Student: How can a small protein grip a site that mixes exposed charges and backbone with a pocket of aromatic and polar side chains? The target is a bacterial cupin.

Its sequence: MSCDNKNQKKMSTDKNLNQIFPKGEKGPDINFTGNAYNTALVDAHSTFTTAVGNVYFEPGARSNWHSHPAGQILIITDGVGYHQIEGQPIEIIKKGSVVKCPPNVRHWHGASADVGLQQLYIVPNTEKGIVKWEEAVTDEVYNKRQAN

The starting minibinder: PKAIQIRREGKKLKQYFELEDGAIVGLNVPNPDLISDELISDLADEGLSDEELIKKLEKLKEKYGAKIVYFYF

Computed backbone of the complex, before any changes:
Amino acid sequence: MSCDNKNQKKMSTDKNLNQIFPKGEKGPDINFTGNAYNTALVDAHSTFTTAVGNVYFEPGARSNWHSHPAGQILIITDGVGYHQIEGQPIEIIKKGSVVKCPPNVRHWHGASADVGLQQLYIVPNTEKGIVKWEEAVTDEVYNKRQAN
Amino acid sequence: PKAIQIRREGKKLKQYFELEDGAIVGLNVPNPDLISDELISDLADEGLSDEELIKKLEKLKEKYGAKIVYFYF
């Protein structure tokens, strides 16, 4: 009998993430499921029309659905997570991934179930508006990552 | 702006507002005994512009050592 067991063995990733910036402050419960911690690096309400920050998502944590009037760039610096554009399959994101979300497209992002995610976000052209928050990502949606 | 959450962690008070551009600003008050309930309530007044709220928060930072935290995504 064939023993082709495709990627069913779980690899342990219990190591702490390589923290680049202070973990920051926990985001409000109305905009996130689970714990997400944010450090703003470049403020958009002063000199710049660009917001930059670092977010750490605990395993299982994720943003609500949301969109950005001027789009968003994510740069994944450590860990494993998920990104989904509405109407498309969930994609896995990991260290070195670059996500480019077009303007006004609904999406969400967060950590995988077992491993946290550390990411930078870049929101350009903030004079057009920054973010439009929408509903929470349900466990049903979040768990549709099942491969094959 | 709209007040969206108040969180108490021991003696610390954290209050969050959603700005008109969708950004979220958090106010962390390490010693809330120094700030009256009336001042906290005035921050939740939805008649303020984003700029007016931010100015009030900056005064609280300067006067009481409060911390301002932005969430942009």

Tutor: It has to cover greasy surfaces while giving buried polar groups partners to replace water. Every structure and binding outcome here is computed rather than measured. Mutations always refer to the binder, and each trial builds on the current lead.

Student: Does a variant with L19->Y, G22->I and F73->N outperform the starting design?

Tutor: No, it is predicted to underperform badly. Originally, L19 rests on target H45, G22 makes a backbone hydrogen bond to target W133, and the terminal F73 sits among the target's pocket aromatics. The variant cannot be placed reliably, so contacts cannot single out a cause.

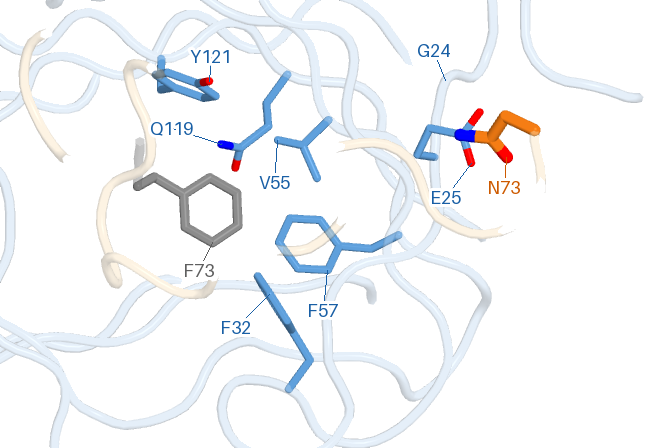
F73->N laid onto the starting pose near target F32, F57 and Y121, with the old side chain gray, the new one orange and target residues blue. Dashes in these pictures mark polar contacts in a single prediction; some don't hold up in repeat predictions, and the text doesn't count them.

Student: With N28->I, Y70->H and F73->Q, is binding tightened or loosened?

Tutor: Tightened, by the prediction, and this becomes the current lead. Q73 gives up much of phenylalanine's packing but hydrogen-bonds to target H109, which may suit a partly polar pocket. I28 trades a hydrogen bond to target E25 for packing, while H70 loses tyrosine's hold on target N38, D43 and H45. No mutation can take the credit alone.

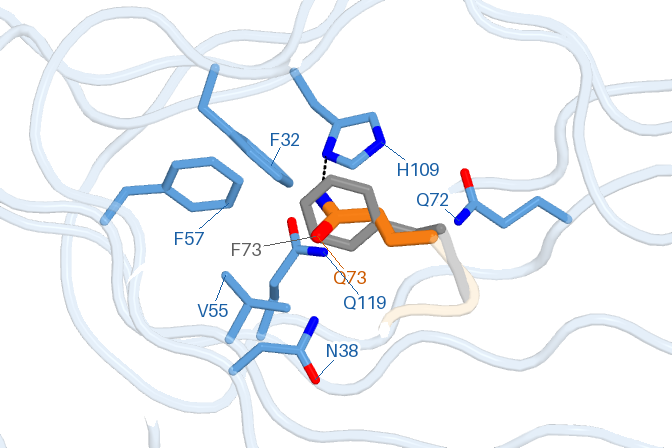
F73->Q near target F32, Q72 and H109.

Student: If G22->F, V69->R, F71->K and Q73->I were the only differences, would binding stay the same?

Tutor: No, it is predicted to fall sharply. In the lead, V69 touches target E25, F71 covers target K26 through P28, and Q73 bonds to target H109. Charging those hydrophobic positions or crowding G22 could hurt, but no dependable pose emerges to show it.

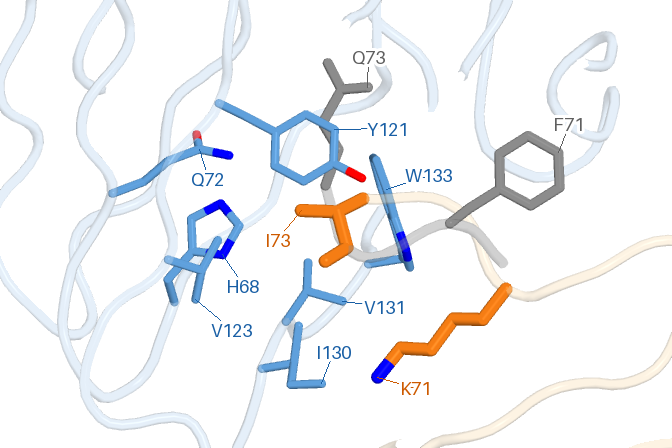
Q73->I and F71->K, with target H68, Y121 and W133.

Student: Is the variant with E9->Q, G22->K, V69->L and Q73->R a stronger binder?

Tutor: No, it is modelled as far weaker, with no settled placement. Removing E9's charge near target D29 might ease repulsion, but arginine may be too long for Q73's pocket. G22 again gains a side chain, which I suspect obstructs its close approach to target W133.

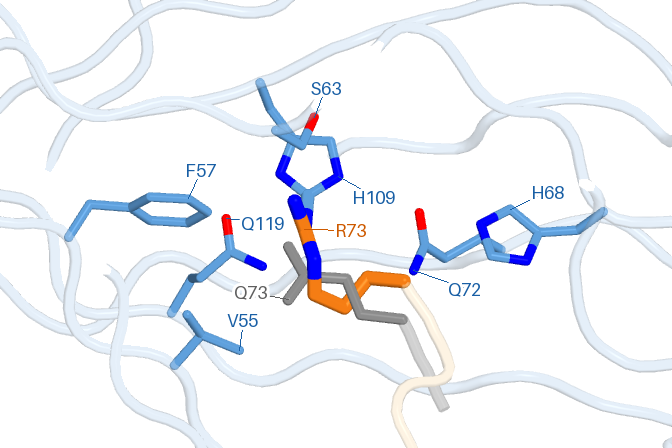
Q73->R with target F57, Q72 and H109.

Student: Do Q5->E, A23->M, A66->P and Q73->F improve on the current lead?

Tutor: No, predicted binding is far worse, and the pose is uncertain. Q5 normally bonds to the backbone of target D29, whose acid could repel glutamate. A23 skims target I130 and V131, where methionine may not fit, and A66 has no lasting contact. The starting design accommodates F73, so that ring alone is an unconvincing explanation.

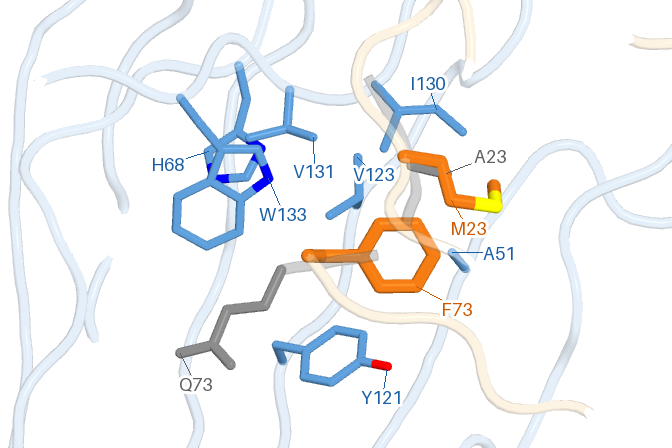
Q73->F and A23->M, with target Y121, I130 and W133.

Student: Does I24->V tighten or loosen binding?

Tutor: It is predicted to tighten it, and V24 is carried forward. This third-strand residue loses a carbon and shifts its packing from target W133 to target P28, which binder I4 now reaches too. The smaller branch may let the sheet seat better, although G22's bond to target W133 disappears.

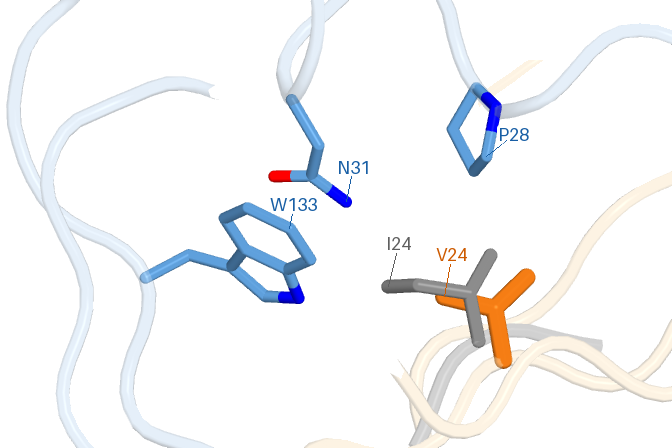
I24->V beside target P28, N31 and W133.

Student: Would binding be unchanged with just R7->Q, I28->K and Q73->T?

Tutor: No, it is expected to decrease. Position 7 loses its salt bridge to target D29, and I4 and V24 leave target P28. Yet K28 gains a salt bridge to target E25, and T73 hydrogen-bonds to target H66, Q72 and H109. Perhaps these new polar contacts do not repay the cost of shedding water and losing packing.

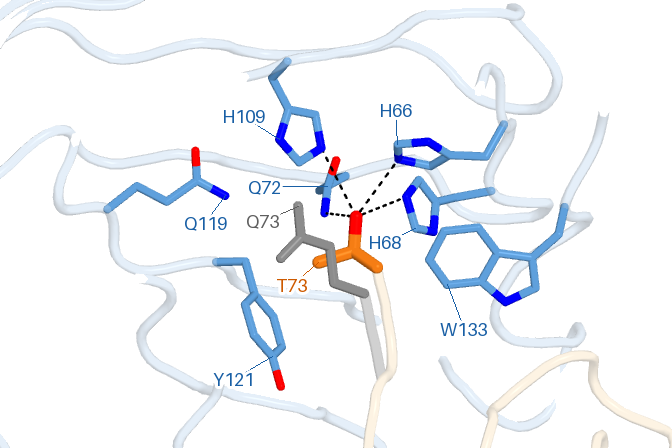
Q73->T among target H66, Q72 and H109.

Student: Do K14->A, D21->E, A23->E and I28->K make a stronger binder?

Tutor: No, a much weaker one in the prediction, without a trustworthy pose. Alanine cannot keep K14's salt bridge to target E25. In the lead, D21 pairs its backbone with target I130 and V131, and A23 leans on that isoleucine, plausibly a poor place for a charge.

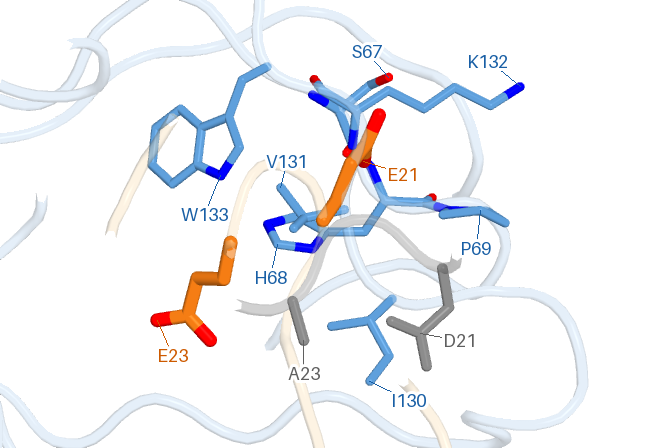
D21->E and A23->E laid onto the lead's pose near target I130, V131 and W133.

Student: Is it correct that E9->D, L19->K, G47->S and H70->Y together outperform the current lead?

Tutor: No, predicted performance is on par, so the lead stays. Positions 9 and 47 hold no target residue before or after, and position 19 loses only a glancing contact with target H45. Either ring at 70 merely brushes the surface around target A40 and D43.

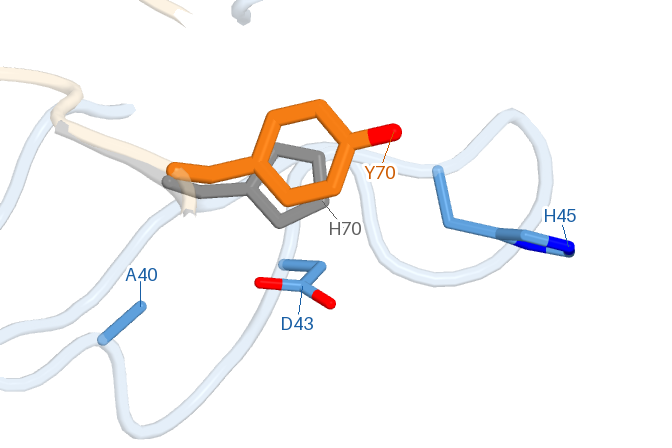
H70->Y near target A40, D43 and H45.

Student: With I4->V, R7->K, L19->F and Q73->Y, is binding tighter or looser?

Tutor: Looser, as modelled. V4 keeps target I30 but loses target P28, K7 preserves the salt bridge to target D29, and F19 finds no stable partner. Y73 packs against target F32, V55, Y121 and W133 but lacks the bond to target H109. More aromatic contact evidently does not guarantee improvement.

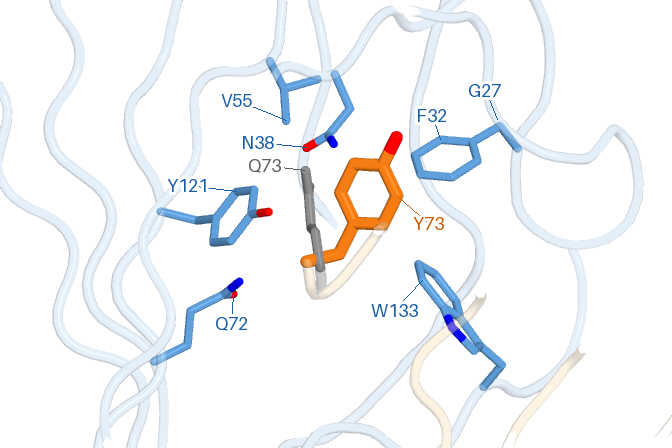
Q73->Y among target F32, V55, Y121 and W133.

Student: If only R7->V, K14->N and I28->P differed, would binding hold steady?

Tutor: No, it is predicted to drop steeply. Position 7 loses its salt bridge to target D29, and position 14 its bridge to target E25. The new proline still touches target E25, but lacks a backbone NH and may disturb the binder's third strand.

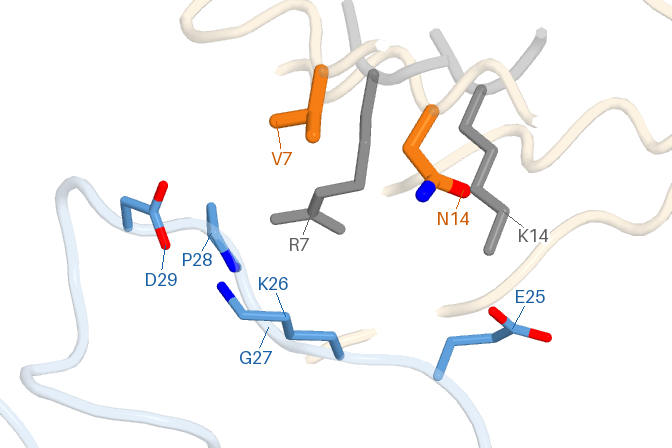
R7->V and K14->N near target E25, K26 and D29.

Student: Is the E20->N variant a stronger binder?

Tutor: No, it is expected to bind about as well, and is not kept. Neither side chain at this loop position engages the target, so its charge seems to matter little.

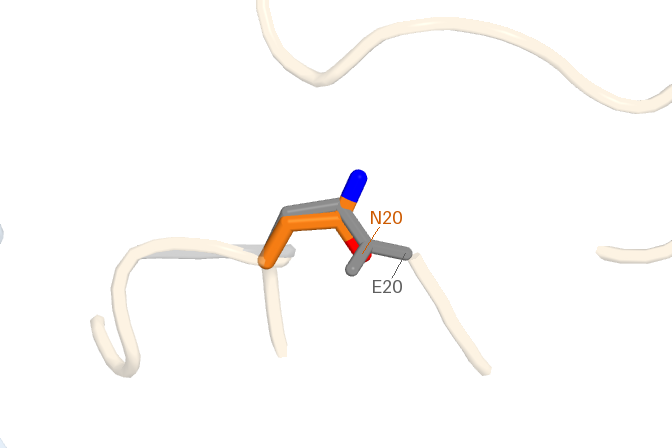
E20->N, with no target residue close enough to draw.

Student: Does A23->P outperform the current lead?

Tutor: No, it falls far behind in the prediction. Proline still rests on target I130, as alanine does, but nearby D21 loses its backbone bond and packing with that residue, plus its bond to target H45. Proline's constrained ring probably distorts the neighbouring backbone pairing: a mutation can keep its own contact while spoiling another's.

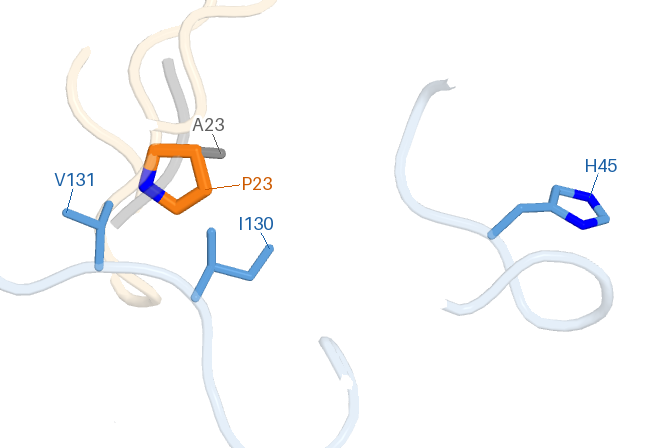
A23->P near target H45, I130 and V131.

Student: Do R7->D, D21->A, K67->R and F71->Y tighten or loosen binding?

Tutor: They loosen it, by the prediction. D7 forfeits the salt bridge to target D29, while R67 gains one to target E25. A21 retains the backbone pairing but not the bond to target H45. Y71 bonds to the backbone of target K26, yet no longer packs against target E25 and P28. Q73 also loses its bond to target H109, so the cause is hard to assign.

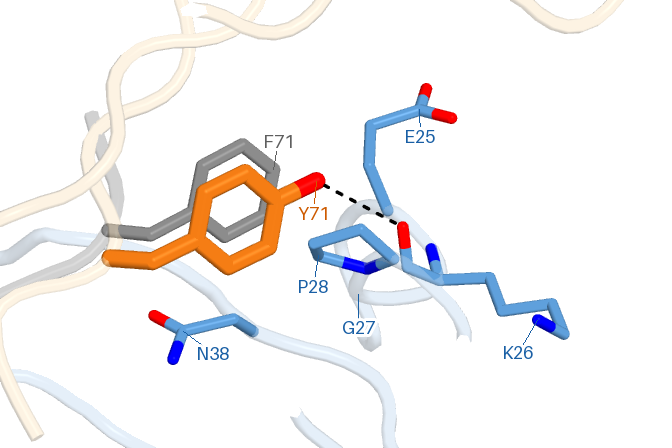
F71->Y beside target K26, G27 and N38.

Student: Would binding remain the same with R7->V, L19->K, D21->N and A23->S?

Tutor: Yes, predicted binding is about the same, and the lead stands. V7 loses the bridge to target D29, and positions 19 and 21 let go of target H45. However, N21 keeps the backbone pairing and S23 still meets target I130. Since R7->V is tolerated here, its earlier companions, K14->N and I28->P, become the likelier causes of that steep drop.

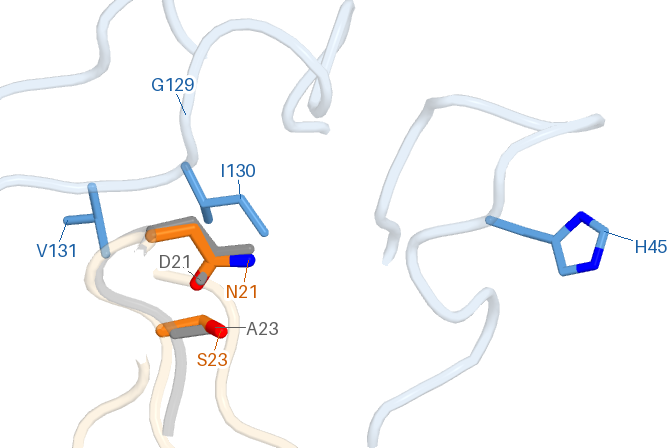
D21->N and A23->S near target H45, I130 and V131.

Student: Is the I4->G variant stronger?

Tutor: No, it is computed to be weaker. I4, in the first strand, lies against target P28 and I30, and glycine has no side chain to do so. Neighbouring Q5 also loses its hold on target D29, suggesting that this edge of the interface slackens.

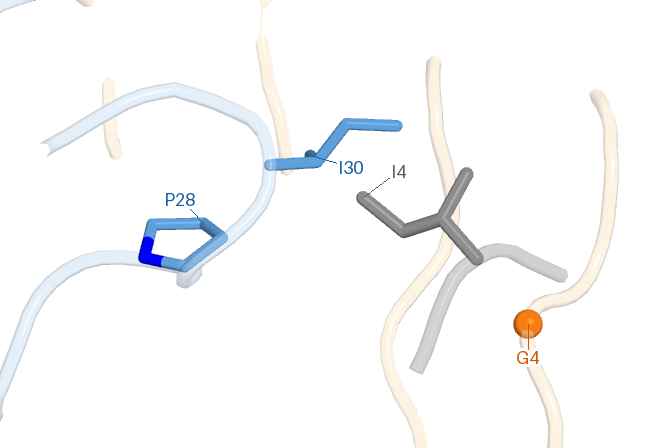
I4->G beside target P28 and I30.

Student: Does E9->D by itself beat the current lead?

Tutor: No, the two are predicted to be level, so the lead is unchanged. The acid gets shorter, and neither version makes a persistent target contact.

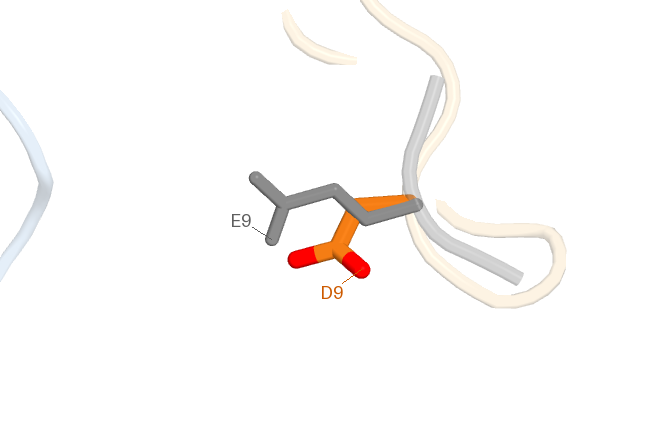
E9->D, with no target residue near enough to show.

Student: With E9->D, E18->Q, G26->L and S49->T, is binding tightened or loosened?

Tutor: Tightened, in the prediction, and all four are kept. None of these positions has a steady target contact beforehand. Now L26 packs against target E25 and Q18 grazes target N31 and W133, while D9 and T49 stay unengaged. G22 also regains its bond to target W133. Leucine covering the glutamate's carbon chain is a plausible gain, but only E9->D has a trial of its own, where it makes no clear difference.

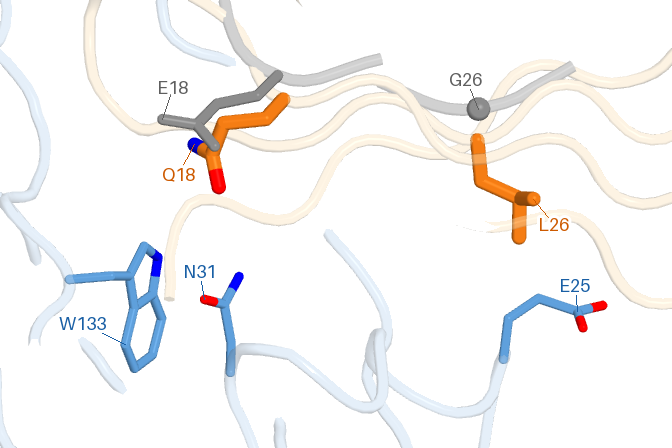
E18->Q and G26->L near target E25, N31 and W133.

Student: Which design is best overall?

Tutor: That one, with a confident modelled interface and far better predicted binding than the start. It carries E9->D, E18->Q, I24->V, G26->L, N28->I, S49->T, Y70->H and F73->Q.

Its sequence: PKAIQIRRDGKKLKQYFQLEDGAVVLLIVPNPDLISDELISDLADEGLTDEELIKKLEKLKEKYGAKIVHFYQ

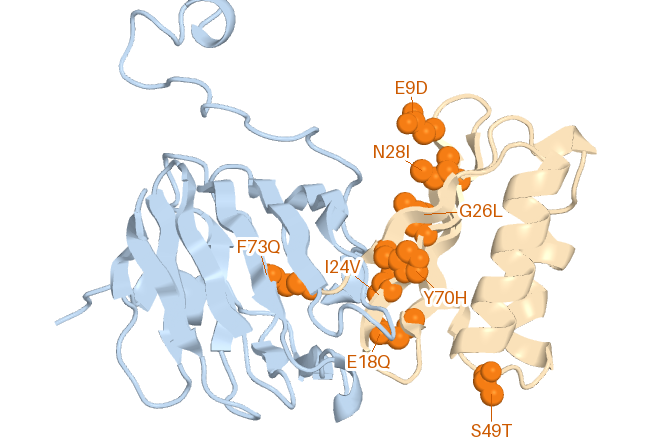
The final complex, with the target pale blue, the binder pale orange and side chains that differ from the start as orange spheres.

Student: What does this target want from a binder?

Tutor: The predictions favor hydrophobic cover for the target's loop from E25 to P28. Binder I4, Y16 and V24 meet the proline, with valine preferred to isoleucine at 24. Binder L26, I28, V69 and F71 surround the glutamate, while K14 supplies its countercharge.

At the binder's tail, Y72 packs and hydrogen-bonds around target D43, A44 and Y121, though no trial varies it. The favored designs place a neutral, polar glutamine at 73, bonded to target H109, but its contribution is never isolated.

Binder positions 21 to 23 seem to need a backbone that can pair with the target around I130 and V131, with glycine at 22 and a small residue at 23. Positions 9 and 20 tolerate the conservative changes tried. The predictions argue most directly against proline at 23 and glycine at 4. From combined mutations only, they also caution against enlarging G22 or removing the charge of K14.